The starting design is a 68-residue minibinder that lays two helices against a largely helical surface of its target, a MarR family transcriptional regulator from Nitrobacteraceae.

Target sequence: MIAPLVSDLDEQERALLAMDVAWVQWRSEFRQKIVAGGDKPVRSIFEADMIFAIVAHHALKGRPVTLKELATYFGSIATEATISRHIDDMVKNSLVERRLDGKDRRRMFLIPTRRLEGIGHQFEQARLRIMREHGFVWNGGKSTE

Starting design: MTKKERVDEYAKILKSLNRQIIELYEERAKNGDMDPEEFARRLLLLEVAQDRTAGAALVVIEELIDES

Backbone model:
């Protein structure tokens, strides 16, 4: 893997980098405000954020993810024990609920709460604001080539 | 390279970045006079790299879950 030199980036690529920096800064501050014990070391945040994204995305598609699916496909990144710890933390913070399948008791669905939905809205609003500030504007869903 | 193998490669990068972040915190703890702005800058660059790598890994993981 080769990281490009800053002088090799064009204007649009530099704007994207600046936007990524602003987003990471905002997210770090926001997370500290909404999570009990928000002084925890930053090193574990990427795992929690990835799990959060997977859980939220699949719920929005009407197909909640199971704990088994996370353990299977996320297992290279974090052990099942670590995944379970992150889920425990999310449940403790009222972001996610565990739900057993009524038909197959070995299946454990991960269901976003109303609080998570509210946080998701705040995330989307902040991300849109930061994108606009860096010259990236929603075109109303119109395709451009 | 299979999608599973690609996730494995991203996992290695994420673990390396996480180790570098831990080392940065440990360096600050040992050197109580570290410039706070320098610490913040170094941490931010590591966090941006981590965020970009995690985003790339998520795309592949989502594809694997959807295909299962």
């Amino acid at each position: 893997m080769i990281a490009p030199l800053v002088s090799d980036l064009d204007e649009q690529e530099r704007a994207l980098l600046a936007m990524d920096v602003a987003w990471v800064q905002w997210r770090s501050e926001f997370r500290q405000k909404i999570v009990a014990g928000g002084d925890k070391p930053v090193r574990s945040i990427f795992e929690a954020d990835m799990i959060f994204a997977i859980v939220a995305h699949h719920a929005l598609k009407g197909r909640p993810v199971t704990l088994k699916e996370l353990a299977t496909y996320f297992g290279s990144i974090a052990t099942e024990a670590t995944i379970s710890r992150h889920i425990d933390d999310m449940v403790k913070n009222s972001l996610v609920e565990r739900r057993l399948d009524g038909k197959d008791r070995r299946r454990m669905f991960l269901i976003p709460t109303r609080r998570l939905e509210g946080i998701g809205h705040q995330f989307e609003q902040a991300r849109l604001r930061i994108m606009r500030e860096h010259g990236f504007v929603w075109n109303g869903g119109k395709s451009t080539e | 390279m299979t999608k599973k193998e690609r996730v494995d490669e991203y996992a290695k990068i994420l673990k390396s970045l996480n180790r570098q972040i831990i080392e940065l915190y440990e360096e600050r703890a040992k050197n109580g006079d570290m410039d706070p702005e320098e610490f913040a800058r170094r941490l931010l660059l590591l966090e941006v790299a981590q965020d970009r790598t995690a985003g790339a890994a998520l795309v592949v993981i989502e594809e694997l879950i959807d295909e299962s």

The binder's first helix meets target R43, F46, S76 and I77. Its second runs from target V21 and V24 across M50 and I54 to Y73, forming salt bridges with target D20, R27, K61 and R63. All structures and outcomes here are computed predictions, not experimental measurements. Substitutions are made in the working design, the best binder so far, and judged against it.

Problem 1. What do L44→F, L58→A and E62→Q together do to affinity for the target?

Solution. They sharply lower predicted affinity. In the second helix, L44 originally rests on target V21 and Q25, L58 on target M50 and I54, and E62 on target H57. This design yields no reliable pose, so its contacts are unknown and no single substitution can be blamed.

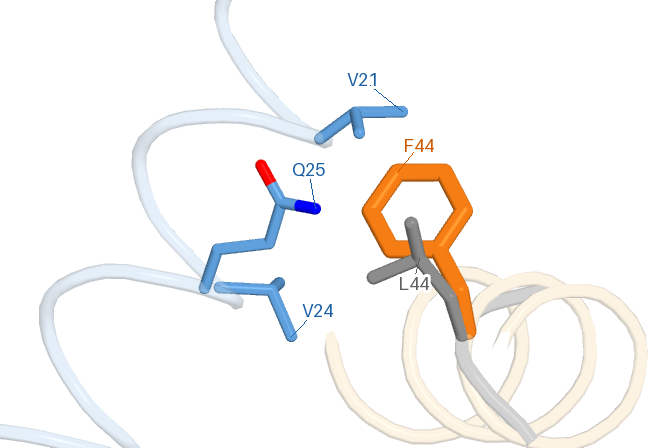
L44→F beside target V21, V24 and Q25, with the old side chain gray, the new one orange and target residues blue. In every panel, a dashed line is a polar contact in that particular model; the text goes by what most predictions agree on, which may be fewer bonds.

Problem 2. How do L14→V, I65→L and D66→F alter the way the binder recognises the target?

Solution. Predicted recognition becomes much worse, with no dependable placement. Binder L14 had covered target F46 and I77, I65 had met target H58 and Y73, and D66 had paired with target K61 and R63. Reshaped packing and the loss of a negative charge could both contribute.

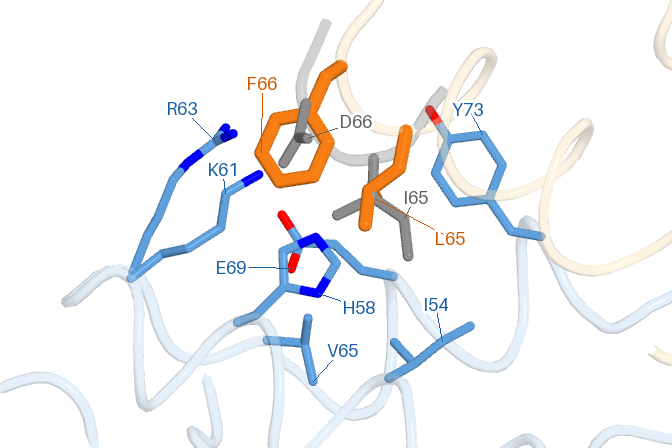
I65→L and D66→F near target H58, K61, R63 and Y73.

Problem 3. Does L58→I do anything to binding at all?

Solution. Yes, it strengthens predicted binding, and I58 enters the working design. Like leucine, isoleucine sits against target M50 and I54, but it branches closer to the backbone. That may settle the helices differently: binder L14, V48 and I61 gain contacts with target M50, D20 and I54, respectively, although binder K4 loses its hydrogen bond to target S76.

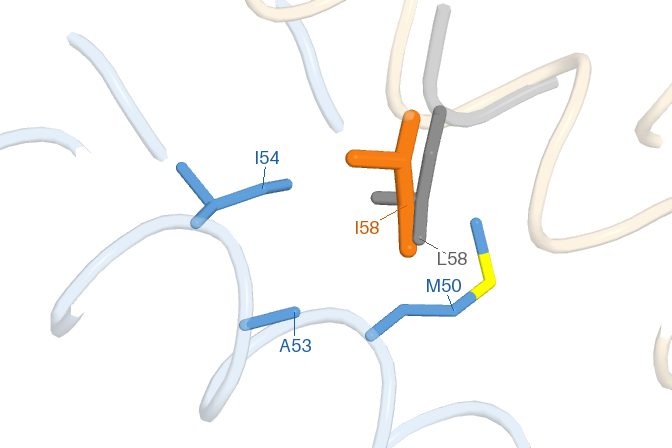
L58→I beside target M50, A53 and I54.

Problem 4. How does I65→A look for binding?

Solution. Very poor; modelled binding deteriorates greatly. Near the end of the second helix, I65 nestles against target H58, E69 and Y73. Alanine's methyl group probably cannot fill that space, though there is no trustworthy pose to confirm it.

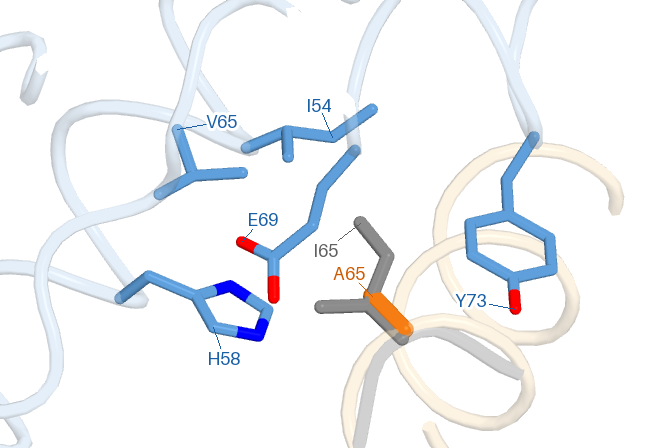
I65→A near target H58, E69 and Y73.

Problem 5. What happens to affinity with I58→W?

Solution. Predicted affinity falls steeply, and the binder's placement becomes uncertain. The space beside target M50 and I54 accommodates leucine or isoleucine, but may be too tight for tryptophan's rigid double ring.

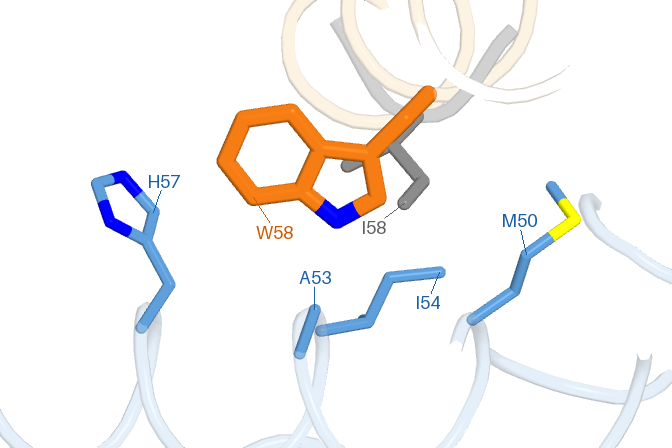
I58→W beside target M50, A53, I54 and H57.

Problem 6. How does I61→V change recognition of the target?

Solution. Recognition is predicted to worsen. In the second helix, I61 touches target I54, Y73 and F74. Valine, one carbon smaller, keeps the first two but misses F74. Binder K4 regains its hydrogen bond to target S76 and binder V7 meets target I77, apparently without making up for the shorter reach.

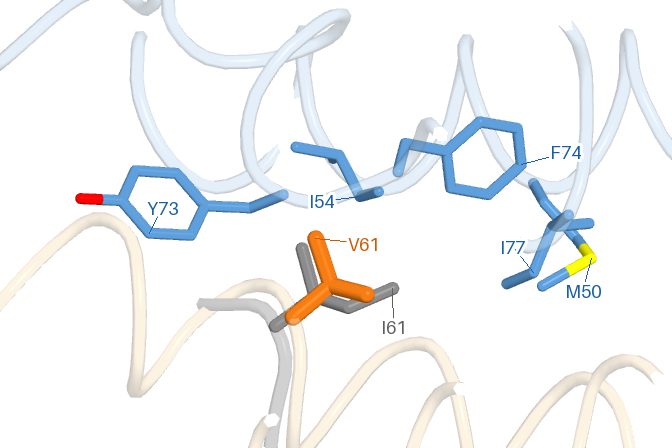
I61→V near target I54, Y73 and F74.

Problem 7. Do Q50→F, E62→Q and S68→K make any difference to binding?

Solution. Yes, they weaken predicted binding. F50 retains contact with target F46. Q62 stays against target H57 and H58 but lacks glutamate's hydrogen bond to H57. At the binder's tail, S68 had rested on target Y73, whereas K68 only grazes it and target E69. Binder I21 gains target V42, while binder K15 loses its hydrogen bond to the target's S76 backbone. These effects cannot be separated.

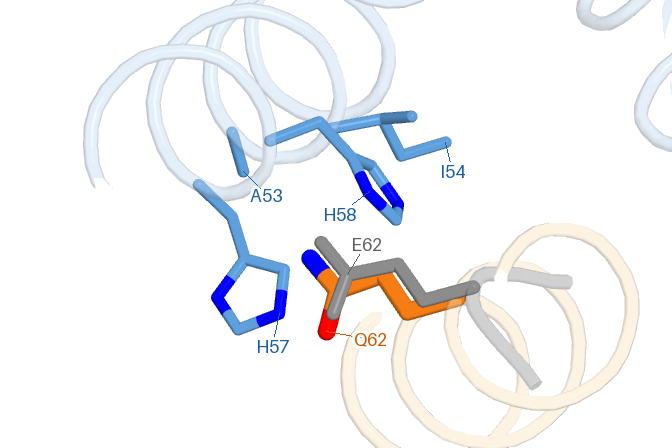
E62→Q beside target A53, I54, H57 and H58.

Problem 8. What is the outlook for binding with E62→K?

Solution. Very poor, with a large predicted loss. E62 lies against target H57 and H58 and hydrogen-bonds to H57. Lysine cannot accept a hydrogen bond as glutamate does, and its positive charge may be unwelcome near target K61 and R63. Without a reliable pose, this remains an inference.

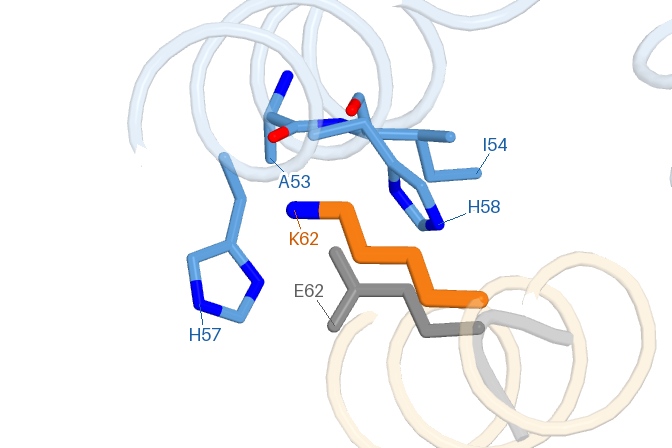
E62→K beside target A53, I54, H57 and H58.

Problem 9. What does E62→W do to affinity?

Solution. It raises predicted affinity, and W62 joins the working design. Tryptophan gives up the hydrogen bond to target H57 but covers both H57 and H58 and reaches target I54, suggesting that this patch rewards a broad ring. Binder I58 also gains target A53, while binder I61 loses target Y73 and binder K15 loses its bond to the target's S76 backbone.

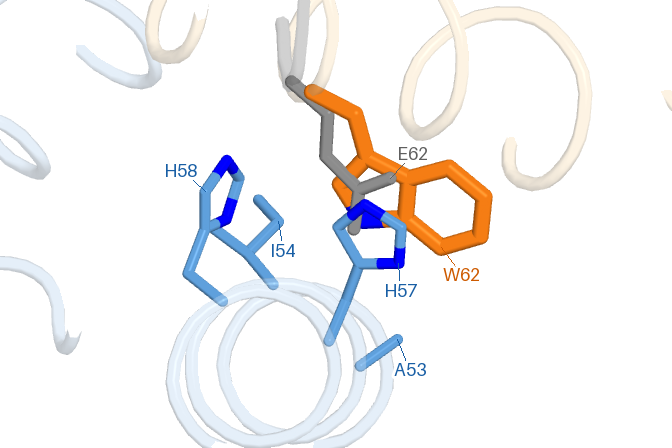
E62→W beside target A53, I54, H57 and H58.

Problem 10. How does D8→Q affect the way the target is recognised?

Solution. Computed recognition worsens greatly, and no convincing pose emerges. D8 ties the first helix to target S76 through a hydrogen bond. Glutamine can form such bonds too, so aspartate's shorter length or negative charge may be what matters.

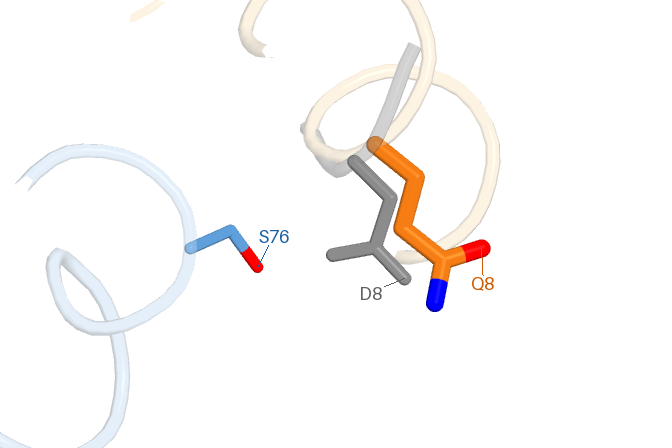
D8→Q beside target S76.

Problem 11. Does L64→V have any effect on binding?

Solution. Yes, it severely weakens predicted binding. L64, late in the second helix, leans on the ring of target Y73. Valine is shorter and less suited to a helix. Either could explain the loss, but the new placement is too uncertain to tell.

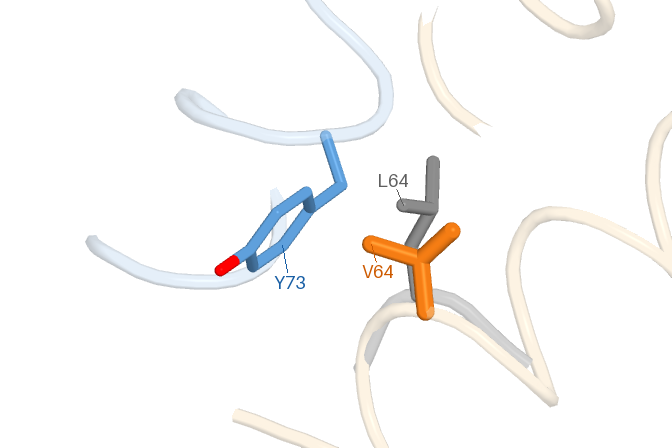
L64→V beside target Y73.

Problem 12. How do Y25→K, E37→K and I58→L look for binding?

Solution. Poor; predicted binding declines. In the first helix, Y25 brushes target D39, while K25 finds no lasting partner. Position 37, in the second helix, has none before or after. L58 keeps target M50 and A53 and adds I54, but binder L14 loses target M50. These contacts do not clearly explain the decline.

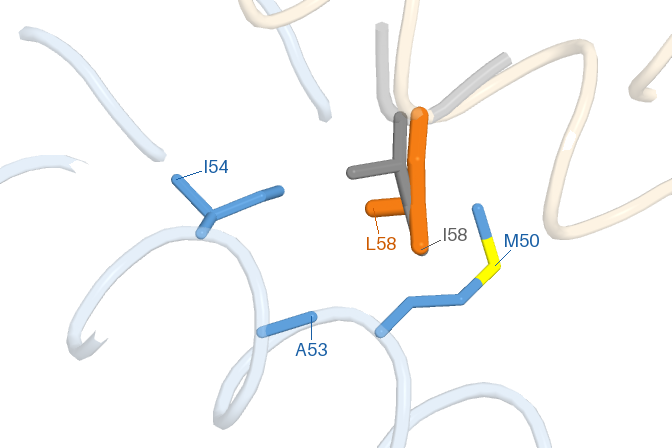
I58→L beside target M50, A53 and I54.

Problem 13. What do Y25→K, Q50→I and I58→L do to affinity?

Solution. They raise predicted affinity greatly, and all three pass into the working design. K25 trades a faint contact with target D39 for one with V42. I50 replaces a polar amide against target F46, plausibly a better match for that nonpolar ring. L58 again adds target I54, and binder L14 again loses target M50. Binder I21 gains target V42, and binder N18 and S68 form hydrogen bonds to the target's R43 backbone and R63, respectively. Comparison with the previous design points to gaining I50, keeping E37, or both.

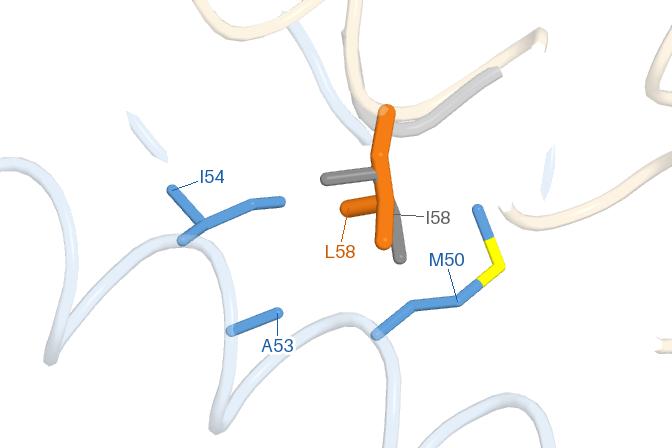
I58→L beside target M50, A53 and I54.

Problem 14. How does K25→L alter recognition?

Solution. Predicted recognition is far worse. K25 only skims target V42, and L25 has no persistent contact, yet the binder shifts. Binder L14 leaves target I77, and hydrogen bonds vanish between binder N18 and the target's R43 backbone, and between the binder's I65 backbone and target R63. The local contacts do not explain so wide an effect.

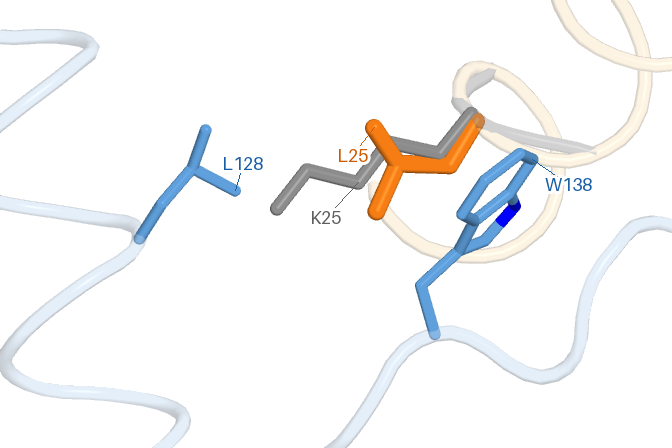
K25→L shown with target L128 and W138.

Problem 15. Does E47→Y change binding at all?

Solution. Yes, binding is expected to be much weaker. In the second helix, E47 hardly reaches target V24, whereas tyrosine presses on V24 and V42. Binder V7, D8 and I61 gain contacts with target I77, the S76 backbone and Y73, respectively, but binder N18 loses its bond to the target's R43 backbone. The bulky ring may disturb the fit despite the added contacts.

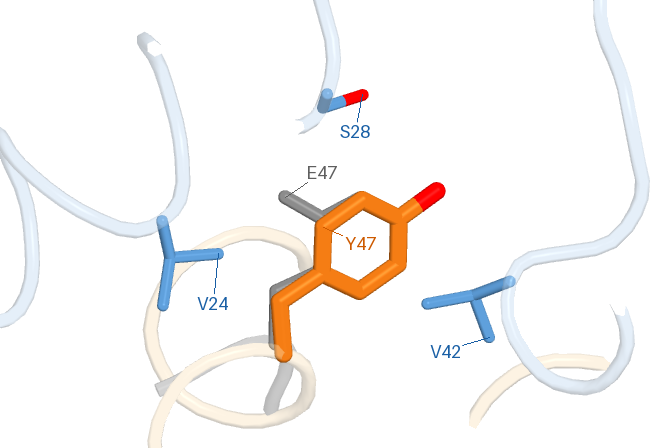
E47→Y near target V24, S28 and V42.

Problem 16. What are the prospects for binding with A57→W?

Solution. Very poor; computed binding drops sharply. A57, in the second helix, just grazes target M50, while tryptophan reaches target M50, I54, F74 and I77. It may crowd out the first helix, since binder D8 and A11 lose target S76 and binder L14 loses target I77. New contacts from binder K15 to the target's S76 backbone and binder I61 to target Y73 seem not to compensate.

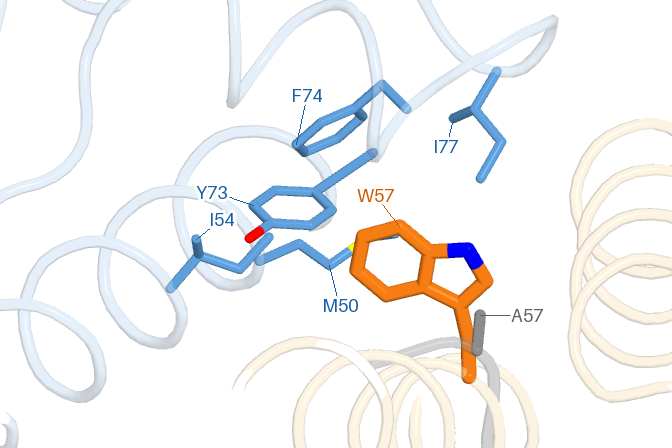
A57→W near target M50, I54, F74 and I77.

Problem 17. Where do N18→S, I21→L and D51→N take affinity?

Solution. Predicted affinity goes down. The shorter S18 loses the hydrogen bond to the target's R43 backbone and only brushes target R43 and F46. L21 preserves contact with target V42. N51 stays on target V24, but the salt bridge with target R27 becomes a hydrogen bond. Either polar change could be costly, though no substitution is isolated.

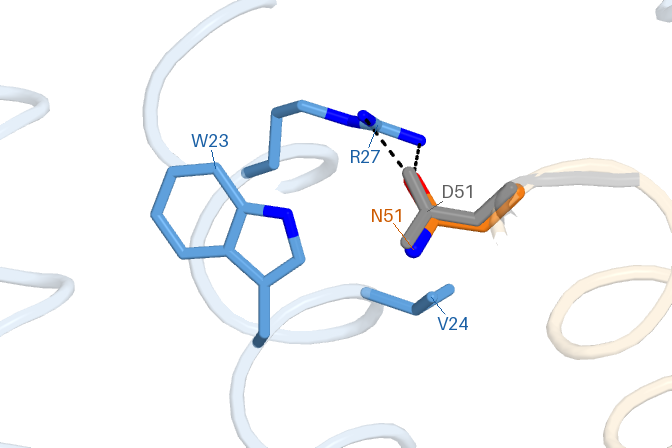
D51→N near target W23, V24 and R27.

Problem 18. How does recognition respond to V7→L, A11→K and I65→K?

Solution. Modelled recognition worsens drastically, leaving no credible pose. Binder V7 had lightly touched target Y73, S76 and I77, and A11 had fitted against the latter two. Binder I65 had met target H58, V65 and Y73, its backbone bonded to target R63. Long, charged lysines probably suit these packed sites badly, but individual effects are unknown.

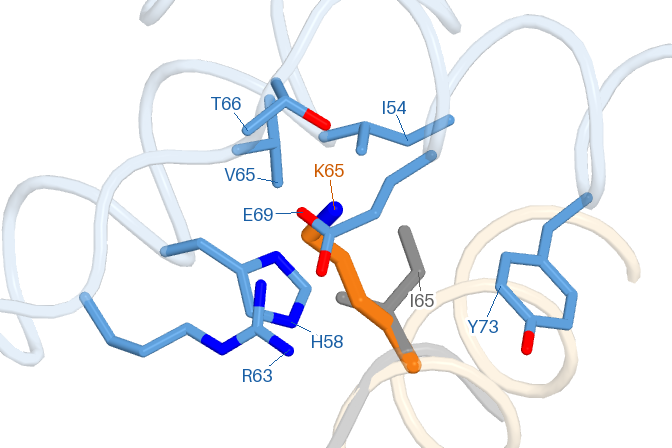
I65→K near target H58, R63, V65 and Y73.

Problem 19. Does L45→M do anything to binding?

Solution. Not really; it is predicted to be about neutral, and the working design keeps L45. This second-helix leucine rests on target L17, which methionine scarcely reaches, suggesting that the contact contributes little.

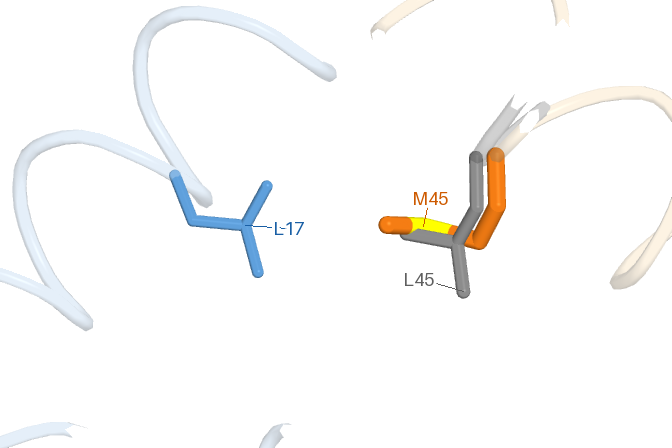
L45→M beside target L17.

The best design overall comes from Problem 13 and is predicted to bind far better than the start. It carries Y25→K, Q50→I and E62→W, with position 58 back at leucine.

Final design: MTKKERVDEYAKILKSLNRQIIELKEERAKNGDMDPEEFARRLLLLEVAIDRTAGAALVVIWELIDES

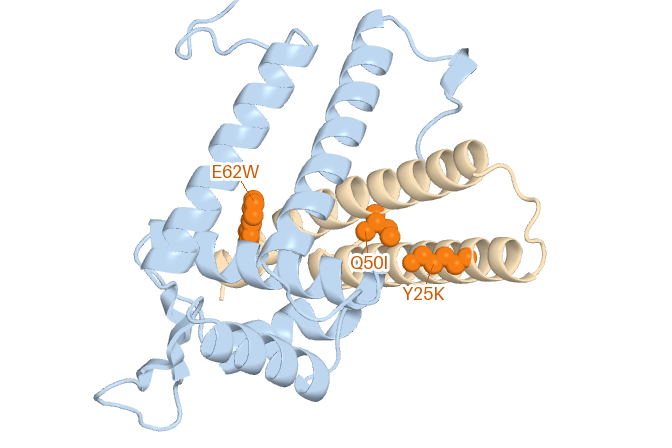
The final complex, with the target pale blue, the binder pale orange and side chains that differ from the start as orange spheres.

For this target, the predictions favor a nonpolar face along the binder's second helix: I50 on target F46, L58 on target M50, A53 and I54, I61 reaching target F74, and L64 and I65 on target Y73. At binder position 62 they favor a broad aromatic ring across target I54, H57 and H58. Isoleucine also serves at binder position 58, and does better than leucine in the only isolated comparison. The first helix adds a small A11 and a nonpolar L14 against target I77.

Around this face, the favored design holds polar links from binder D8 to target S76 and binder N18 to the target's R43 backbone. Binder D51, R52 and D66 supply opposite charges to target R27, D20 and K61, respectively.

In the binder, the predictions argue against shortening positions 61, 64 or 65, and against tryptophan at 57 or 58, tyrosine at 47, lysine at 62, glutamine at 8 and leucine at 25. A larger side chain appears to help only where the target has room for it, and more contacts alone do not ensure better predicted binding.